Target, polymer-forming cytoskeletal protein from Bacteria (the sequence may be one domain of it): MWGNKKKVSKSINSLIGHETKIIGDMDFSGGLLVDGKIIGNVTANDDETAMITINEHGYIQGEIQIPNVIINGTVEGSIYTNNHIELAKNARIHGNVYYNIIEMANGAEVNGKLVHVTENDVPESLDSTVMPACLENPDKDPEN
Binder, a nanobody of 112 residues, as it stood at the start: EVQLVESGGGLVQAGGSLRLSCVASGIKSMSYNMAWYRQPPGNERDWVATIIFSVTEYADSVKGRFTVSRDNAKNTLYLQMNSLEPEDTATYYCWDHMRDIWGQGTLVTVSS

A model of the two together, with the target as the first chain:
Amino acid sequence: MWGNKKKVSKSINSLIGHETKIIGDMDFSGGLLVDGKIIGNVTANDDETAMITINEHGYIQGEIQIPNVIINGTVEGSIYTNNHIELAKNARIHGNVYYNIIEMANGAEVNGKLVHVTENDVPESLDSTVMPACLENPDKDPEN
Amino acid sequence: EVQLVESGGGLVQAGGSLRLSCVASGIKSMSYNMAWYRQPPGNERDWVATIIFSVTEYADSVKGRFTVSRDNAKNTLYLQMNSLEPEDTATYYCWDHMRDIWGQGTLVTVSS
């Protein structure tokens, strides 16, 4: 958590209104506000500062890979974020949440795993034939 | 436009090692969730290893012998295979979970 305030603030560039249902995968940039339904995967492959906000009546069935996520509605699927996720009081998640920084309000529900991940994508396997480095995970079995 | 290309397969004696590579092209970065699968001759495709960011998981049959890793700067996924056994003979595929795309595969043959 940085400072005393949530720093993630994003202008809304796209809106899925309450009366809208999208069937298919989406890729967006900037800020996306979801108050309707999406049946498909949602990504922001070309924007490392992208943010999705899922309002109370918002519903997504699919996988979400977006750096910044605010949820106050329902997600059926797993969420992959490399920065920040906030689960507000009406959040209902059925799937796993892979996160770096998480904020979770009273009333939020996750029926699945909460998995802390880091942005370190280089494991202890080296080109040399020596054992993996001993610092953080020496001689440890790989995780499952 | 988006392609995954595996390489590094070949013929190796039991007890040997190989390092497989999977290079992603046509995209800025691979998905956070990447995996290796293998298809032994005449059999179905089996899960081998998954890497999600820095978190790794392995099938029981390869745990302790195989290591999955990634180099985001090179947009490349790796599989280090040590202490190879004849049962590891298969075509190995990488899989980008979010895009649901597979590479063409690279053949690994482990001889007696």

Structures and outcomes alike are computed: each change was judged by modelling the complex and assessing how favourable its interface looked, and nothing was measured. Residues are numbered sequentially along each chain, so the nanobody positions may differ from standard antibody schemes.

The site on the target is a patch of strands bordered by loops. The strands supply E63, I64, Q65, I66, Y80, T81, Y98, K113 and V115; the loops supply, among others, N41, T43, N45, N82, V117, T118, N120 and D121. It is a mixed surface, with aromatic rings and aliphatic side chains set among polar and charged groups.

In the starting model, all three CDRs of the nanobody touch this patch. In CDR1, Y32 lies against Q65, Y80 and N82, and N33 hydrogen-bonds to Y80. In CDR2, I52 and F53 cover Y98 and its neighbours, while S54 hydrogen-bonds to T118. In CDR3, M98 sits among N41, T43, E63, I64, Q65 and Y80, and R99 hydrogen-bonds to N45. Each step below made one or two mutations in the best design so far.

**Step 1: S54I**

The effect of S54I on binding is predicted to be negative. S54, in CDR2, hydrogen-bonded to the target's T118 and rested against N120. The model does not place the isoleucine reliably, so its new contacts are unknown. A likely reason for the loss is that isoleucine's side chain cannot hydrogen-bond to T118 as serine's did. The starting design remained the best so far.

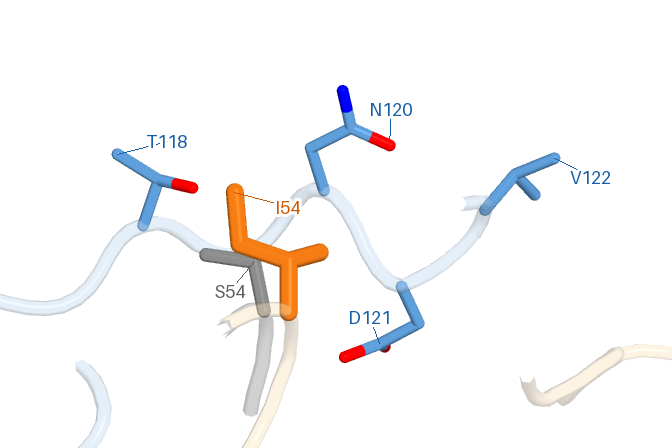
S54I in CDR2, laid onto the earlier design's pose, with the old side chain in gray, the new one in orange and the target's T118, N120, D121 and V122 in blue. Each close-up shows one of several predicted models, with close polar atoms joined by dashes; the discussion ignores those that don't recur across predictions.

**Step 2: I52M**

Honestly, the I52M mutant looks like a step backward in the predictions. I52, also in CDR2, packed against two aromatic residues of the target, Y80 and Y98. Methionine is nonpolar too, but its position in the model is uncertain. Perhaps its longer, more flexible side chain fills this spot less well than the branched isoleucine. I52 was kept.

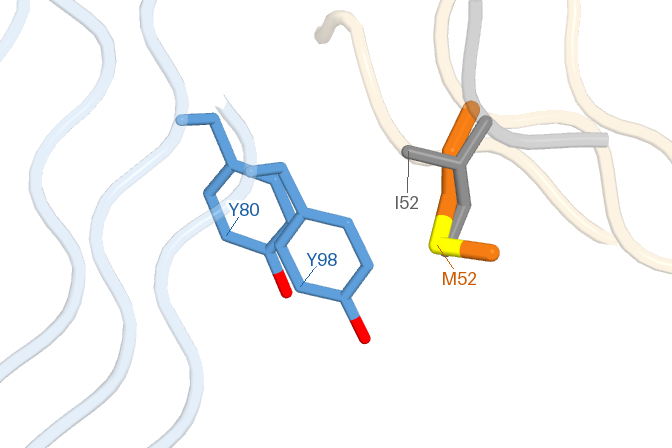
I52M in CDR2, with the target's Y80 and Y98.

**Step 3: Y32W + V55Y**

Introduced into the best design so far, Y32W + V55Y produces a predicted gain in binding to the target. In CDR1, Y32 had touched Q65, Y80 and N82. W32 kept those neighbours and added I66, P67 and T81; the backbone hydrogen bond to Q65 stayed, while the side chain's bond to N82 went. In CDR2, V55 had made only marginal contact with the target, whereas Y55 packed against Y98 and V115. The binder also shifted, and R99 lost its hydrogen bond to N45. The larger aromatic surfaces probably helped, but the two mutations were not separated here. Both were carried forward.

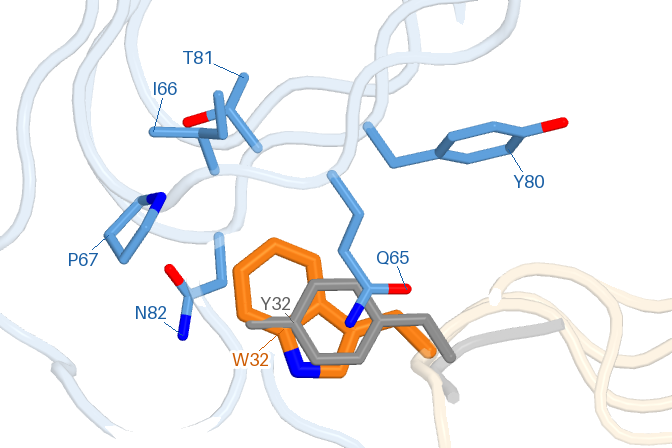
Y32W in CDR1, with the target's Q65, I66, P67, Y80, T81 and N82.

**Step 4: S31Q + N33D**

Note: S31Q + N33D is expected to weaken the complex with the target, and by a large margin. Both residues are in CDR1. S31 only grazed Q65, while N33 hydrogen-bonded to Y80 and packed against it. Neither replacement has a dependable position in the model. The pair brought a longer side chain at 31 and a negative charge at 33, and either could be at fault; this step cannot say which. Neither was kept.

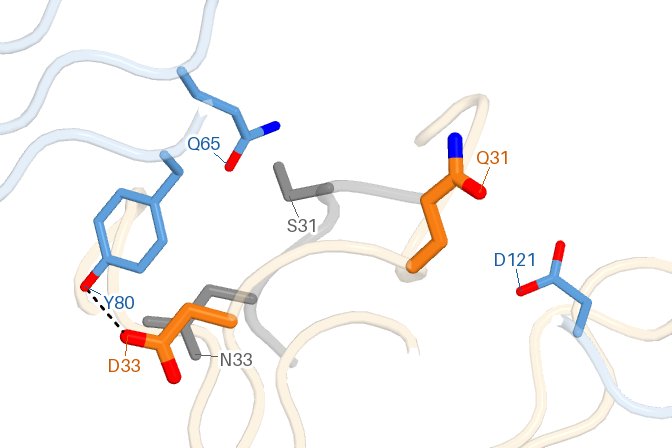
S31Q and N33D in CDR1, with the target's Q65, Y80 and D121.

**Step 5: F53W + E57V**

Grafting F53W + E57V onto the best design so far loosens its predicted grip on the target. In CDR2, F53 packed against N82 and V117, and W53 reached T81 and E119 as well. E57 had formed a salt bridge with the target's K113; V57 instead lay against M131 and L135. The binder moved, costing S54 its hydrogen bond to T118 and Y55 its contact with Y98, although W47 gained P138. Loss of the charge pairing is a plausible cause, but the two mutations came together. Both were dropped.

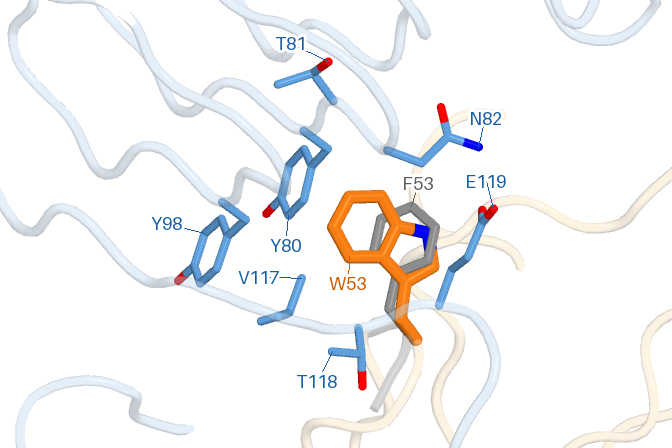
F53W in CDR2, with the old binder laid onto the new pose and the target's Y80, T81, N82, Y98, V117, T118 and E119.

**Step 6: N33P**

The effect of N33P on binding is predicted to be strongly positive. N33 had both hydrogen-bonded to Y80 and packed against it; P33 kept only the packing, and the binder shifted slightly in its place on the target. One polar contact fewer does not by itself explain a large gain. At most, proline's nonpolar ring may suit the aromatic face of Y80 better than asparagine's polar side chain. N33P joined Y32W and V55Y in the best design so far.

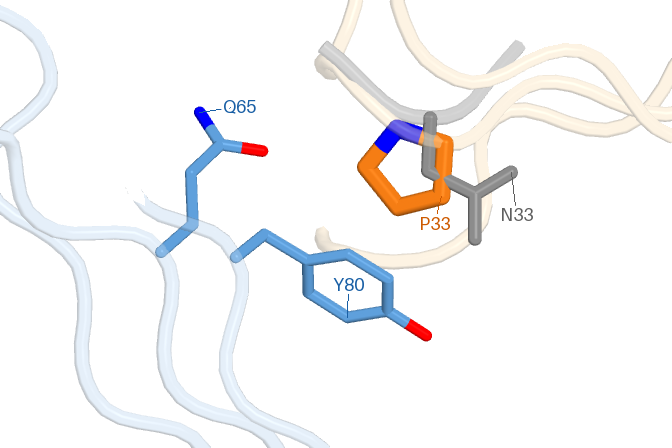
N33P in CDR1, with the target's Q65 and Y80.

**Step 7: R99K**

Honestly, the R99K mutant looks like a wash in the predictions. By this stage R99, in CDR3, made only slight contact with N45, and K99 made no lasting contact with the target. The binder shifted, and F53 picked up E119. The positive charge was preserved, and there was little contact to lose, which probably accounts for the small effect. With no advantage to show, the mutation was not carried forward.

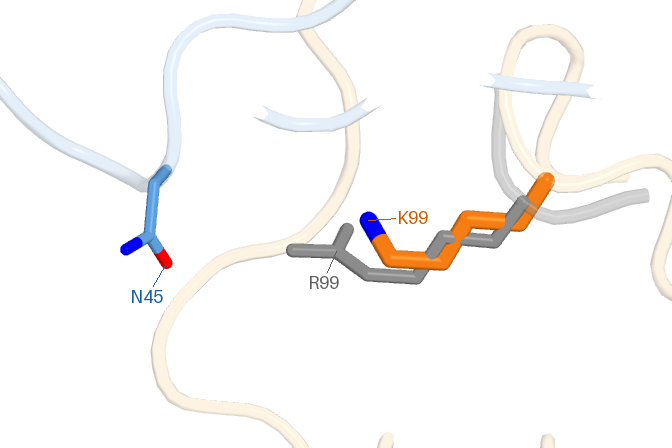
R99K in CDR3, with the target's N45.

**Step 8: M98K**

Introduced into the best design so far, M98K produces a predicted loss in binding to the target. M98, in CDR3, touched N41, T43, E63, I64, Q65 and Y80; K98 held on to only T43 and Q65. As the binder shifted, W32 lost its backbone hydrogen bond to Q65 and its contact with T81. New contacts from P33 to Q65, I51 to V122 and F53 to Y80 did not make up for this. Lysine's charge is probably a poor replacement for methionine's nonpolar side chain in such a crowded place. M98 was retained.

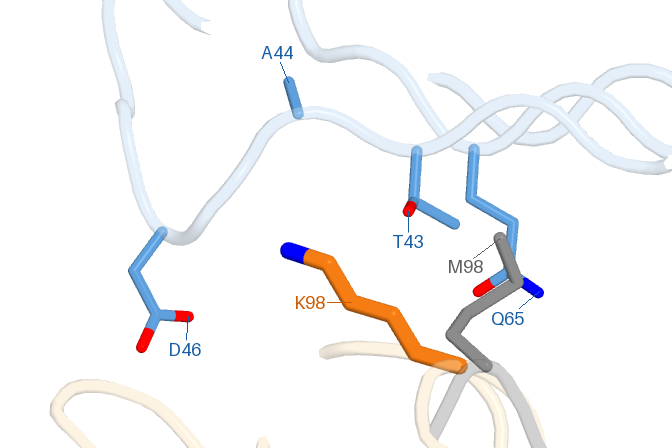
M98K in CDR3, with the old binder laid onto the new pose and the target's T43, A44, D46 and Q65.

**Step 9: F53L**

Note: F53L is expected to strengthen the complex with the target. Phenylalanine and leucine at this CDR2 position touched the same two target residues, N82 and V117, though the binder shifted a little. The contacts therefore do not explain the gain. Leucine is smaller but still nonpolar, and a slightly easier fit is possible. F53L was carried forward with Y32W, N33P and V55Y.

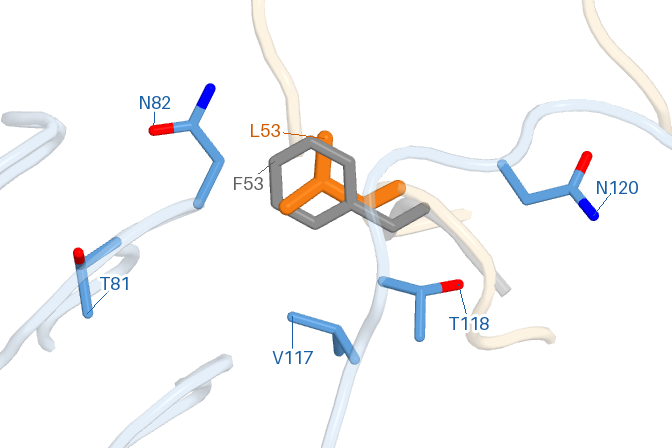
F53L in CDR2, with the target's T81, N82, V117, T118 and N120.

**Step 10: S31Q**

Grafting S31Q onto the best design so far greatly loosens its predicted grip on the target. This mutation had appeared in step 4 beside N33D; here it stood alone, with proline at 33. S31 barely met Q65, and Q31 found no stable partner on the target. The damage appeared elsewhere: W32 lost P67, S54 lost its hydrogen bond to T118, and M98 lost I64. The bulkier glutamine may have pushed the binder out of place. S31 stayed.

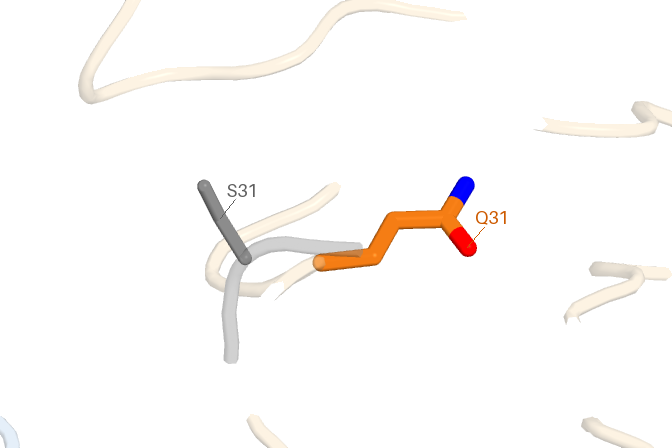
S31Q in CDR1, with the old binder laid onto the new pose; no target residue is close enough to be drawn.

**Step 11: W32S + I52M**

The effect of W32S + I52M on binding is predicted to be strongly negative. W32 was covering Q65, I66, P67, Y80, T81 and N82, and I52 was packed against Y80 and Y98. The model is not sure where either new side chain goes. Serine is far too small to replace tryptophan's surface, which probably contributed. I52M had already been unfavourable alone, in the starting design, so the loss cannot be assigned to one mutation. Neither was kept.

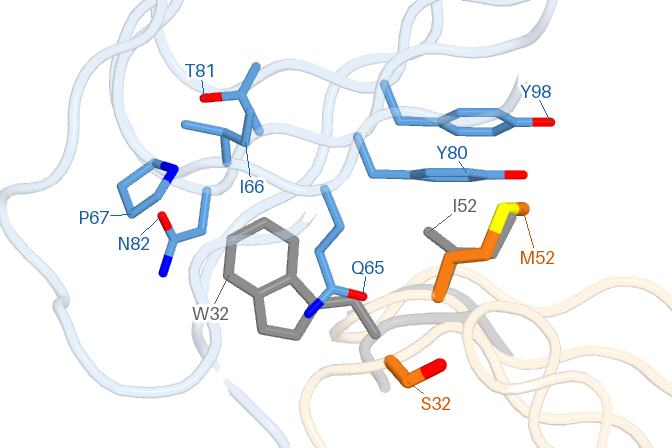
W32S and I52M, laid onto the earlier design's pose, with the target's Q65, I66, P67, Y80, T81, N82 and Y98.

**Step 12: S31H + H97R**

Honestly, the S31H + H97R mutant looks like a large step backward in the predictions. S31 made slight contact with Q65, while H97, in CDR3, hydrogen-bonded to E63 and packed against it. Arginine's positive charge might have been expected to suit the acidic E63, but the model gives no trustworthy placement for it or for H31. A larger residue at 31 had already done badly, so H97R cannot be blamed on its own. Both original residues were kept.

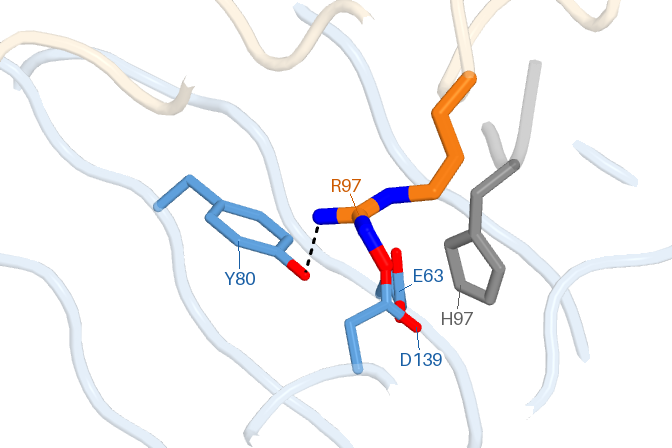
H97R in CDR3, with the target's E63, Y80 and D139.

**Step 13: W32D**

Introduced into the best design so far, W32D produces a large predicted loss in binding to the target. With no other mutation present, this is a direct test of position 32. The tryptophan had six target neighbours and a backbone hydrogen bond to Q65; the aspartate's position could not be modelled with confidence. A small, charged side chain probably cannot replace a broad aromatic one beside I66, P67 and Y80. W32 stayed.

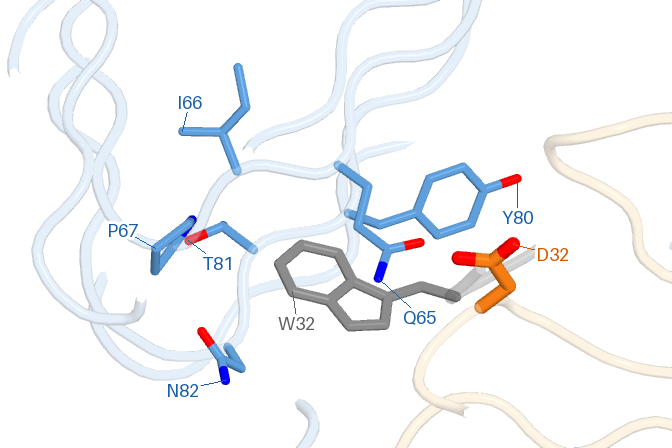
W32D in CDR1, with the target's Q65, I66, P67, Y80, T81 and N82.

**Step 14: E57S**

Note: E57S is expected to weaken the complex with the target. E57 formed a salt bridge with K113, whereas S57 only brushed V130. The binder shifted, bringing K28 against the target's D46 but also placing the binder's D71 near D121, where two negative charges would repel. Losing the charge pairing with K113 is the likeliest reason, and here no second mutation clouds the picture. E57 was retained.

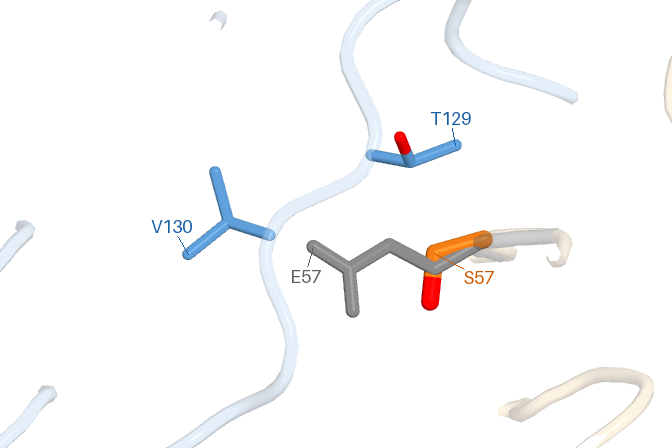
E57S in CDR2, with the old binder laid onto the new pose and the target's T129 and V130.

**Step 15: Y55M + R99H**

Grafting Y55M + R99H onto the best design so far loosens its predicted grip on the target. Y55 had packed against Y98 and V115; M55 made only faint contact with them and with V117. R99 barely met N45, and H99 had no steady contact at all. The binder also shifted. Losing the tyrosine's aromatic ring may matter more, since R99 had little contact to give up, but the pair was not separated. Neither mutation was kept.

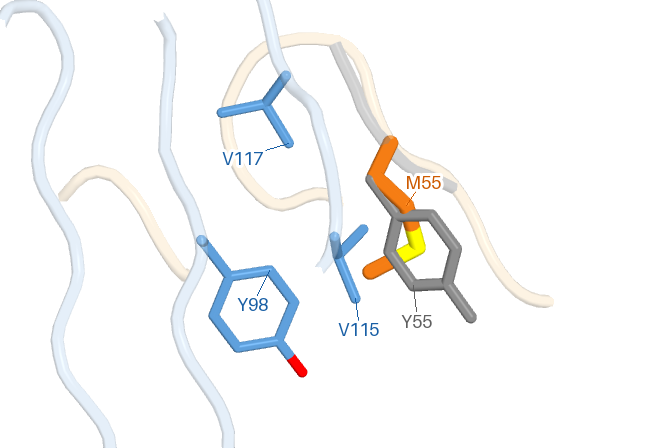
Y55M in CDR2, with the old binder laid onto the new pose and the target's Y98, V115 and V117.

**What this target wants from a binder**

The best design overall carries Y32W, N33P, F53L and V55Y, and is predicted to bind far better than the starting one: EVQLVESGGGLVQAGGSLRLSCVASGIKSMSWPMAWYRQPPGNERDWVATIILSYTEYADSVKGRFTVSRDNAKNTLYLQMNSLEPEDTATYYCWDHMRDIWGQGTLVTVSS

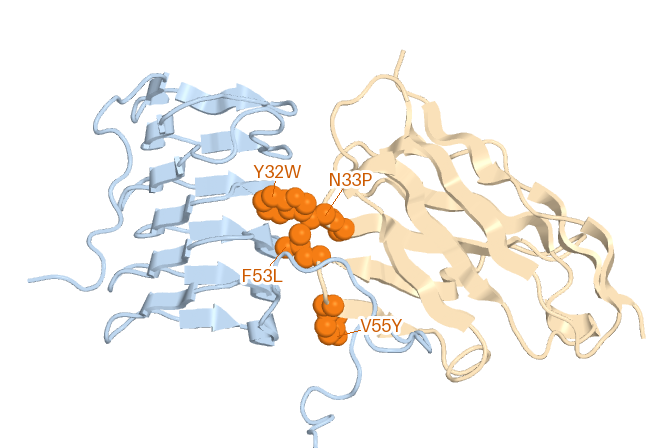
The whole final complex, with the target in pale blue, the binder in pale orange and the side chains that differ from the start as orange spheres.

The predictions favor a broad, mostly nonpolar contact held in place by a few well-matched polar ones. Position 32 carries much of it and wants a large aromatic side chain: tryptophan spans Q65 to P67 and Y80 to N82, and aspartate there was very costly. Beside it, proline at 33 suits Y80, though the size of its benefit is not explained by contacts. Position 31 should stay small, since glutamine alone did great harm despite the serine's slight contact.

In CDR2, isoleucine at 52 is favored over methionine against Y80 and Y98. Position 53 favors a nonpolar side chain of moderate size, leucine over phenylalanine; tryptophan was tried only alongside the loss of E57. Position 54 wants a serine that can hydrogen-bond to T118. Tyrosine at 55 looks useful against Y98 and V115, but it was never tested alone. Position 57 wants a negative charge to pair with K113, as both valine and serine there went with weaker predicted binding.

In CDR3, methionine at 98 is favored over lysine among its six target neighbours. Histidine at 97 contacts E63 and is best left alone, though its own importance remains unsettled. Position 99 accepts lysine in place of arginine and seems to offer little either way.

What the predictions advise against is bulk at 31, a small or charged side chain at 32, a charge at 98, and the loss of the polar partners of T118 and K113. Whether the final design really binds is still unknown.